# Fitting a minibinder to an HTH AsnC-type protein

How do you bind a surface that mixes flexible, positively charged arginines and a lysine with greasy side chains and polar strand backbone? Covering the greasy parts pays, but any polar group stripped of water needs a new partner. This is the problem posed by our target, an HTH AsnC-type domain-containing protein from Pseudomonadota.

Target sequence: MAGCGMRIMGKLDRFDAQLLNLLQQDALATAETLAASVPLSASAITRRVRRLRSEGWIAADVALLAPRLTARRLRALVTVQVHEHDETRGIAALRERLAAADEVQMILDIAGADDLAVLVCARDMGHYNELAERLFQNNPAVRRYQTSFVKRVHKQSAATMLDGDDVRVE

The 77-residue binder meets it with two helices and their connecting loop.

Starting sequence: GKEEKEAQKAIHRAKIAALDKKQDKLSPKIDKVYAKMKPKGFKDKKLNKELMKLYGAYQDLEIQKHEHQVQINKLSQ

The two are predicted to dock like this:
């Protein structure tokens, strides 16, 4: 009876962390490319990366589209304040509606004067106005919302760089 | 050689810097239109067209900068 599988599957070592850091920059990097930076054989890297994916340490692999396809989209950062008496029921329903909308790229619960920060990606101003009416203006839970349009993206990274504090997860 | 690749990368970087300056000139025009749009709830059709024209011009410059960066990346391989 081998009881060691759970213990093995729950632990990251420093090589795993190095691979995860590199894969967050280029998920299509080959084992040969990764071996230039991580002192493991290509076969060991292949096996580790397969395990990192199968064990769920990598949540998703998705394509980031080029600006030729995306830059003309109108992006809006929307901050939302909900009515205090609707916080439990109203904000949950609002989050569900936002999560279901393909044009919504980010939904954050935030601390401070506002309750949510939402990133909306629309084709144009008309499309944005239709979304804002449905999701915010005509939503009784919303006390107020403010729209700021994105002019330039100077940096957009999903990366969370790992270090020695992230290894040996027990 | 390496000297020629570095010179070509410098040309692309200079073009990116020039495109940045063109965007910097458009940015306050976008801000001015946005300021007029906000109290009208973003529903004024004339202002919306003006914003989308300025924004489109701005993003065309962003696309051009990316294309120069792709060339820099290729020359760095």
């Amino acid at each position: 009876m081998a009881g060691c599988g759970m213990r093995i599957m729950g632990k990251l070592d420093r090589f795993d962390a190095q691979l995860l850091n590199l894969l967050q920059q280029d998920a299509l990097a080959t084992a040969e490319t990764l071996a230039a930076s991580v002192p493991l054989s290509a076969s060991a890297i292949t096996r580790r990366v397969r395990r990192l994916r199968s064990e769920g340490w990598i949540a998703a692999d998705v394509a980031l589209l080029a600006p030729r396809l995306t830059a003309r989209r109108l992006r809006a950062l929307v901050t939302v304040q909900v009515h205090e008496h609707d916080e439990t029921r109203g904000i949950a329903a609002l989050r569900e509606r936002l999560a279901a909308a393909d044009e919504v790229q980010m939904i954050l619960d935030i601390a401070g004067a506002d309750d949510l920060a939402v990133l909306v990606c629309a084709r144009d101003m008309g499309h944005y106005n239709e979304l804002a009416e449905r999701l915010f203006q005509n939503n009784p839970a919303v006390r107020r919302y403010q729209t700021s349009f994105v002019k330039r993206v100077h940096k957009q990274s999903a990366a969370t760089m790992l270090d020695g504090d992230d290894v040996r997860v027990e | 050689g390496k000297e020629e690749k570095e010179a070509q990368k410098a040309i692309h970087r200079a073009k990116i810097a020039a495109l940045d300056k063109k965007q910097d000139k458009l940015s306050p025009k976008i801000d001015k239109v946005y300021a007029k749009m906000k109290p009208k709830g973003f529903k004024d059709k004339k202002l919306n067209k003006e914003l989308m024209k300025l924004y489109g011009a701005y993003q065309d410059l962003e696309i051009q900068k990316h294309e120069h960066q792709v060339q820099i990346n290729k020359l760095s391989q």

Every structure here is computed, and every verdict on binding comes from those models rather than from measurement. Each design makes one swap in the parent, the best sequence so far, and only improvements are carried forward.

## S27D

Binder Ser27, in helix 1, hydrogen-bonds to target Lys151. What does aspartate here do to complex formation?

Prediction: Complex formation is essentially unaffected. Asp27 forms salt bridges with target Lys151 and Arg152, but the cost of dehydrating the charges may cancel the gain.

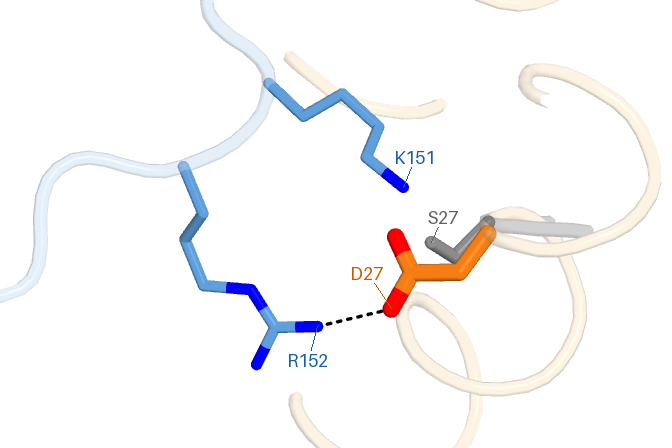
S27D, with the old side chain gray, the new one orange, and target Lys151 and Arg152 blue. These views use one predicted model apiece and draw its polar contacts as dashes; the text follows the consensus of the predictions, so the two can differ.

## F42W

In the binder's loop, Phe42 rests against target Thr147 and Phe149 while its backbone hydrogen-bonds to target Asn129. What happens to affinity with tryptophan?

Prediction: Affinity holds steady. Trp42 keeps the Asn129 and Phe149 contacts but leaves Thr147, and helix 1 loses some contacts as binder Tyr34 reaches target Lys151. A larger ring seems tolerated, with some rearrangement.

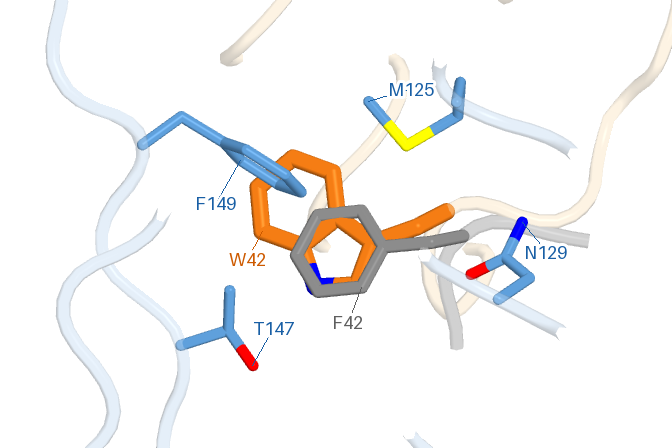
F42W beside target Met125, Asn129, Thr147 and Phe149.

## K65L

Binder Lys65, in helix 2, sits near the similarly charged target Arg152. Would you regret ordering leucine instead?

Prediction: Not really; expected binding is unchanged. Leu65 only grazes Arg152, and binder Glu62 settles against that arginine. The repulsion was probably mild.

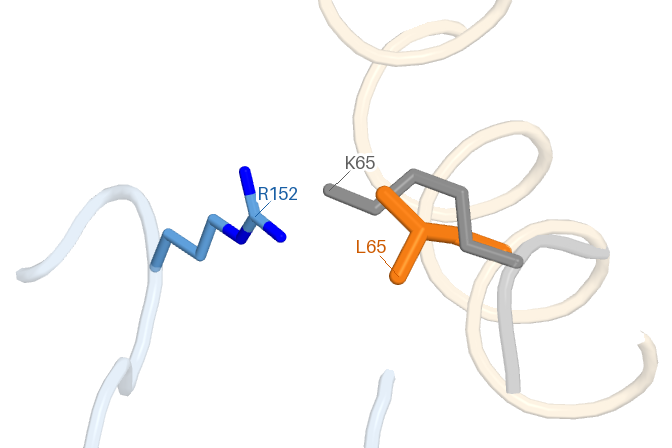
K65L near target Arg152.

## M37W

Binder Met37, in helix 1, lies against target Met125. How does complex formation respond to tryptophan?

Prediction: Complex formation is disfavoured. The model cannot place this binder confidently, so its contacts are unknown. A rigid double ring may not fit where flexible methionine does.

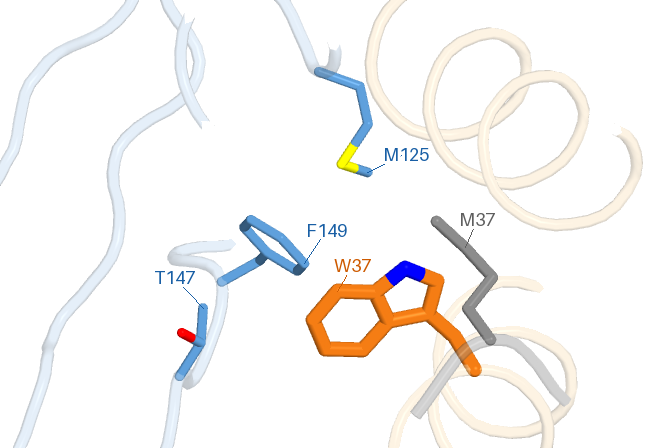
M37W with target Met125, Thr147 and Phe149.

## G56K

Binder Gly56, in helix 2, scarcely meets target Arg72. Where does affinity go with lysine?

Prediction: Affinity stays level. Lys56 also just brushes Arg72, suggesting a peripheral position. Binder Glu62 and Ile63 gain contacts with target Arg152 and Arg72, respectively, without evident benefit.

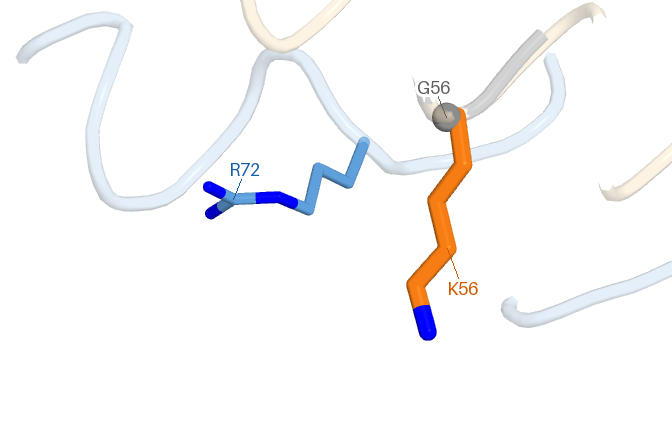
G56K near target Arg72.

## Y34H

Binder Tyr34, in helix 1, hydrogen-bonds to the backbone of target Thr147 and leans on target Phe149. Is histidine a swap you would regret?

Prediction: Probably; modelled binding gets worse. No reliable arrangement of the complex emerges. Shorter and more polar, histidine may be unable to reach the strand backbone while covering Phe149.

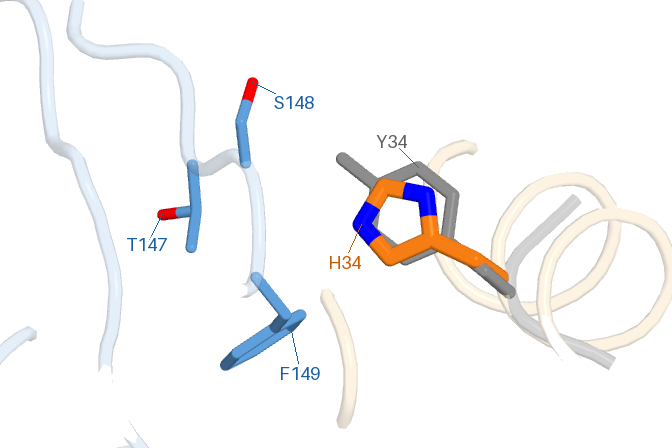
Y34H beside target Thr147, Ser148 and Phe149.

## N48R

Binder Asn48, in helix 2, touches target Met125. What does arginine mean for complex formation?

Prediction: Complex formation is disfavoured. The binder's placement becomes uncertain, so we can only infer that a long, charged side chain sits badly beside this hydrophobic methionine.

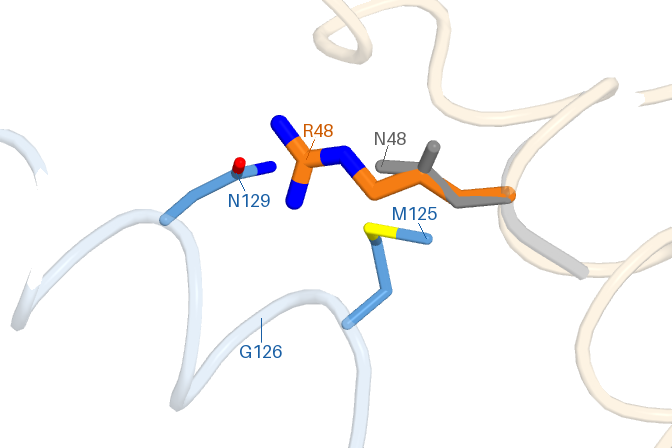
N48R with target Met125, Gly126 and Asn129.

## G41N

Gly41, in the binder's loop, makes glancing contact with target Asn129. What happens to affinity when asparagine replaces it?

Prediction: Affinity holds steady. Asn41 skims target Asn129 and Gln137, while binder Phe42 picks up target Met125. The loop apparently has room for an amide but offers it no firm partner.

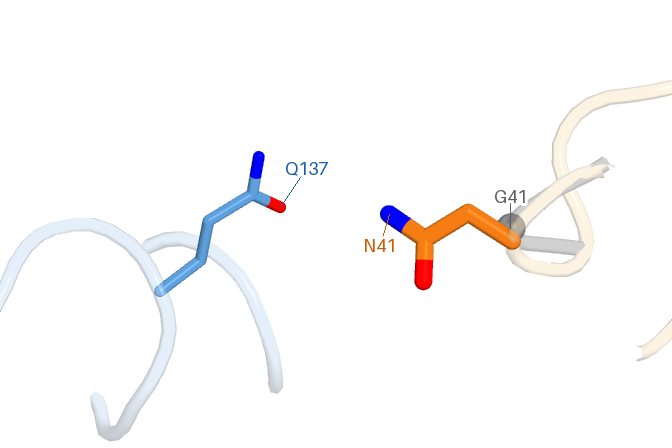
G41N near target Gln137.

## Q59A

Binder Gln59, in helix 2, lies against target Ala71 and Arg72 and hydrogen-bonds to the backbone of target Lys151. Would you regret ordering alanine?

Prediction: No, computed binding improves, and this design becomes the parent. Ala59 keeps the packing without the hydrogen bond. Binder Tyr55 loses its bond to the backbone of target Arg73 but settles against target Val150, and binder Lys43 meets target Asn129. A small side chain may let the helix seat more comfortably against the target's loop.

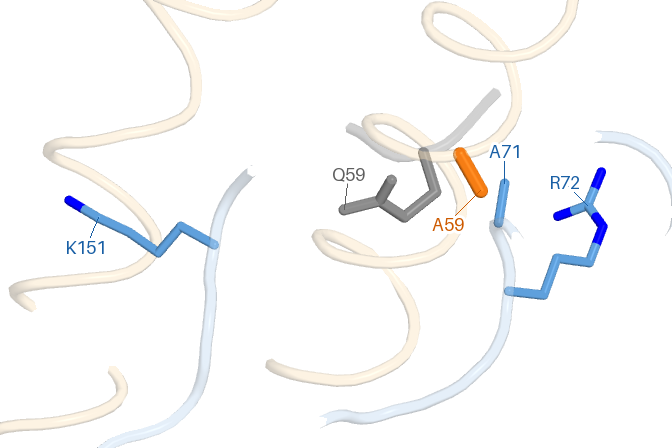
Q59A with target Ala71, Arg72 and Lys151.

## F42P

In this parent, binder Phe42 contacts target Met125, Thr147 and Phe149, with its backbone bonded to target Asn129. How does proline affect complex formation?

Prediction: Complex formation is disfavoured. Pro42 keeps the backbone bond but touches only Asn129, and binder Tyr34 loses its bond to Thr147. Proline's small ring probably cannot cover the hydrophobic patch.

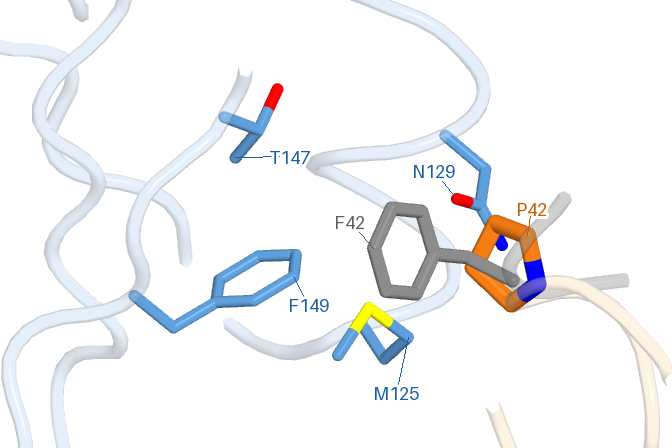
F42P beside target Met125, Asn129, Thr147 and Phe149.

## A59K

Binder Ala59 sits against target Ala71 and Arg72. What becomes of affinity with lysine?

Prediction: Affinity falls. Lys59 keeps those contacts and even hydrogen-bonds to the backbone of target Arg73. Both glutamine and lysine offer a hydrogen bond yet trail alanine, suggesting that size matters more here. Positive charge among arginines may add a penalty.

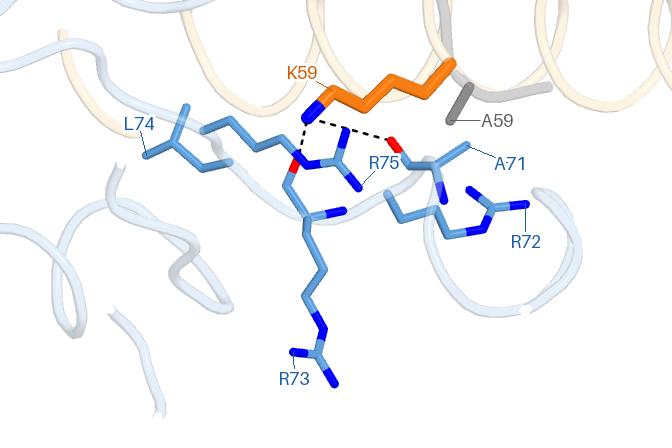
A59K alongside target Ala71 through Arg75.

## L51F

Binder Leu51, in helix 2, hardly reaches target Met125 and Phe149. Is phenylalanine an order you would regret?

Prediction: No, binding is expected to improve, and the swap joins Q59A in the parent. Phe51 presses against both residues, binder Met52 gains target Leu74, and binder Tyr55 bonds to the backbone of target Arg75. The ring plausibly fills a hydrophobic gap that leucine leaves open.

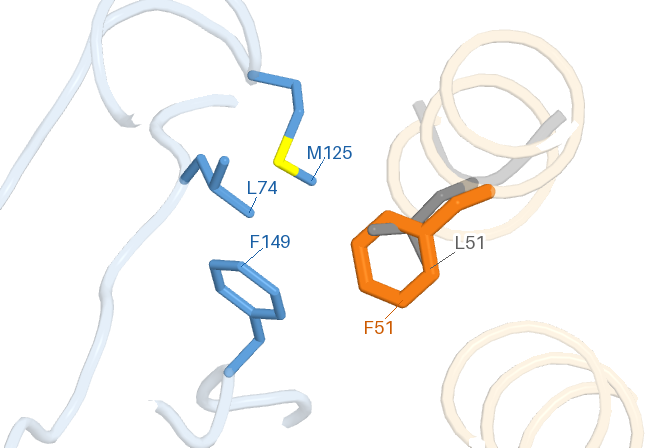
L51F with target Leu74, Met125 and Phe149.

## F42A

Binder Phe42 still covers target Thr147 and Phe149 and bonds to target Asn129. What does alanine do to complex formation?

Prediction: Complex formation is strongly disfavoured. Ala42 retains only the backbone hydrogen bond, so the large loss points to the ring's packing as this position's main contribution.

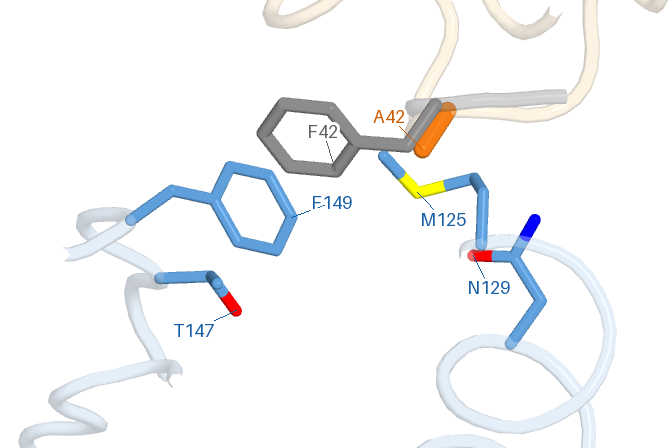
F42A beside target Met125, Asn129, Thr147 and Phe149.

## E3A

Binder Glu3, early in helix 1, has no lasting contact with the target. What happens to affinity with alanine?

Prediction: Affinity stays about the same. Ala3 finds no partner either, presumably being too far away. Binder Ile63 loses contact with target Arg72, at no apparent cost.

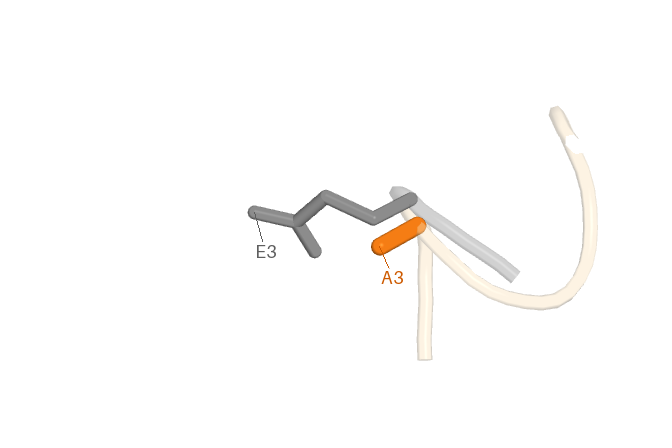
E3A, with no target residue close enough to draw.

## F42I

Consider again binder Phe42, with its ring on target Thr147 and Phe149. Would you regret ordering isoleucine?

Prediction: Probably; predicted binding weakens. Ile42 touches target Met125 and Phe149 and keeps the backbone bond to target Asn129. Losing Thr147 is an incomplete explanation, since tryptophan loses it harmlessly. More likely, this patch prefers a broad aromatic face to a branched chain.

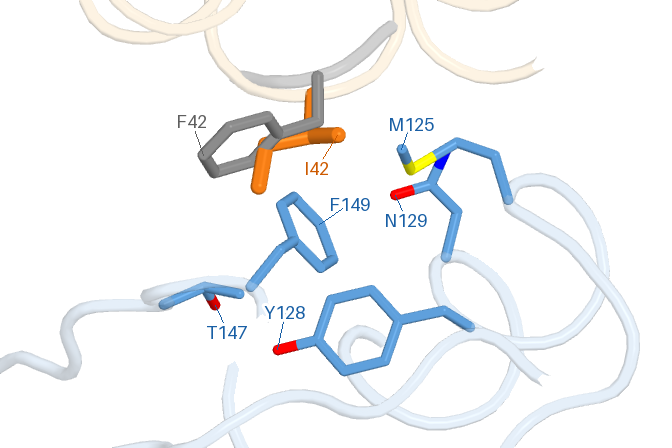
F42I among target Met125, Tyr128, Asn129, Thr147 and Phe149.

## Y58M

Binder Tyr58, in helix 2, lies along target Lys151 and Arg152. How does complex formation fare with methionine?

Prediction: Complex formation is favoured, making this the new parent. Met58 contacts only Arg152, and binder Gln23 gains packing against the same arginine. A flexible chain may accommodate Arg152 better, though the contacts alone do not explain the gain.

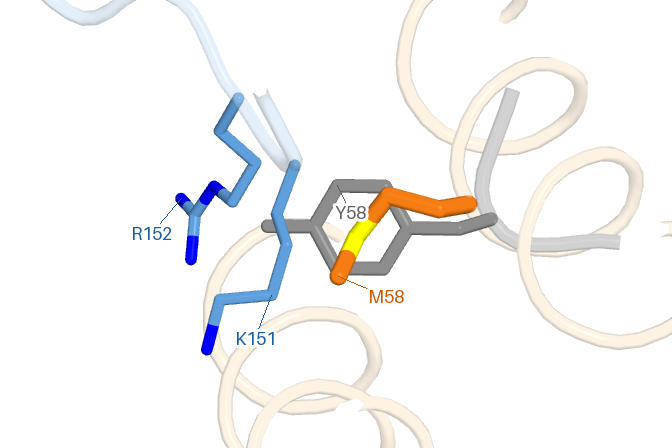
Y58M beside target Lys151 and Arg152.

## M37Y

Binder Met37 now only brushes target Met125. Where does affinity go with tyrosine?

Prediction: Affinity falls. Tyr37 makes fuller contact with Met125, but binder Met52 loses target Leu74. As with tryptophan, a bulky ring here may disturb the surrounding fit.

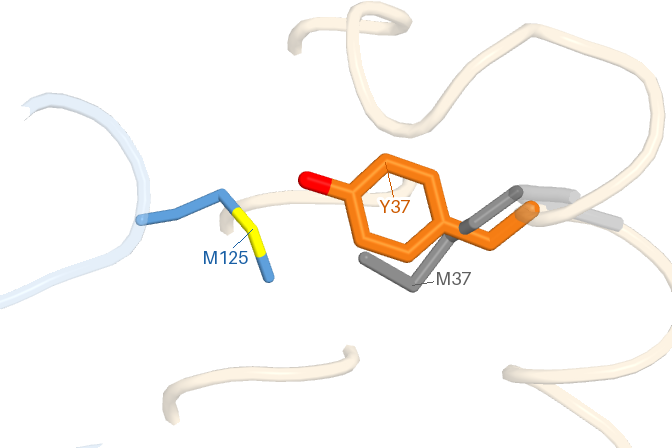
M37Y near target Met125.

## The design with L51F, Y58M and Q59A

The best design overall carries these three swaps, all in helix 2, and is predicted to bind far better than the start.

Final sequence: GKEEKEAQKAIHRAKIAALDKKQDKLSPKIDKVYAKMKPKGFKDKKLNKEFMKLYGAMADLEIQKHEHQVQINKLSQ

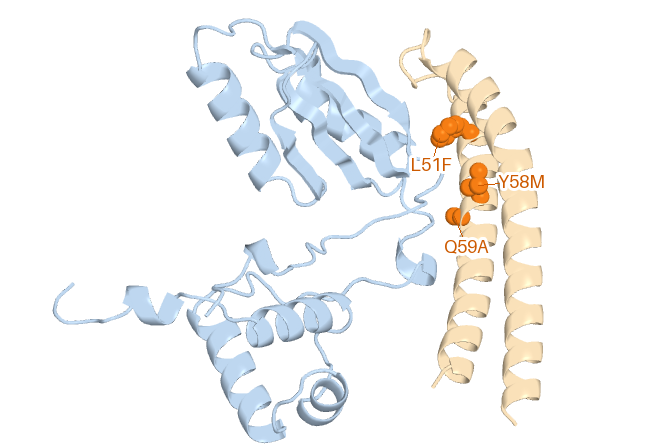
The final complex, with the target pale blue, the binder pale orange and the side chains changed by L51F, Y58M and Q59A as orange spheres.

## What does this target want?

The predictions favour aromatic cover for the patch around target Met125, Thr147 and Phe149. On the binder, that means tyrosine at 34, phenylalanine at 51, and phenylalanine or tryptophan at 42. They also favour small alanine at 59 and flexible methionine at 58. Binder Tyr34 and Tyr55 supply hydrogen bonds to the target's backbone.

Around this core, binder Asp20 and Asp24 pair with target Arg152, while binder Asp31, Asp60 and Glu67 pair with target Lys151, Arg72 and Arg68, respectively. These acids, like Tyr55, go unvaried, so their importance is inferred. Adding an acid at binder position 27 or removing the positive charge at 65 brings no predicted gain.

What should a binder avoid? The predictions argue against small or non-aromatic residues at 42, histidine at 34, bulky rings at 37, arginine at 48 and long polar side chains at 59, even when those offer an extra hydrogen bond.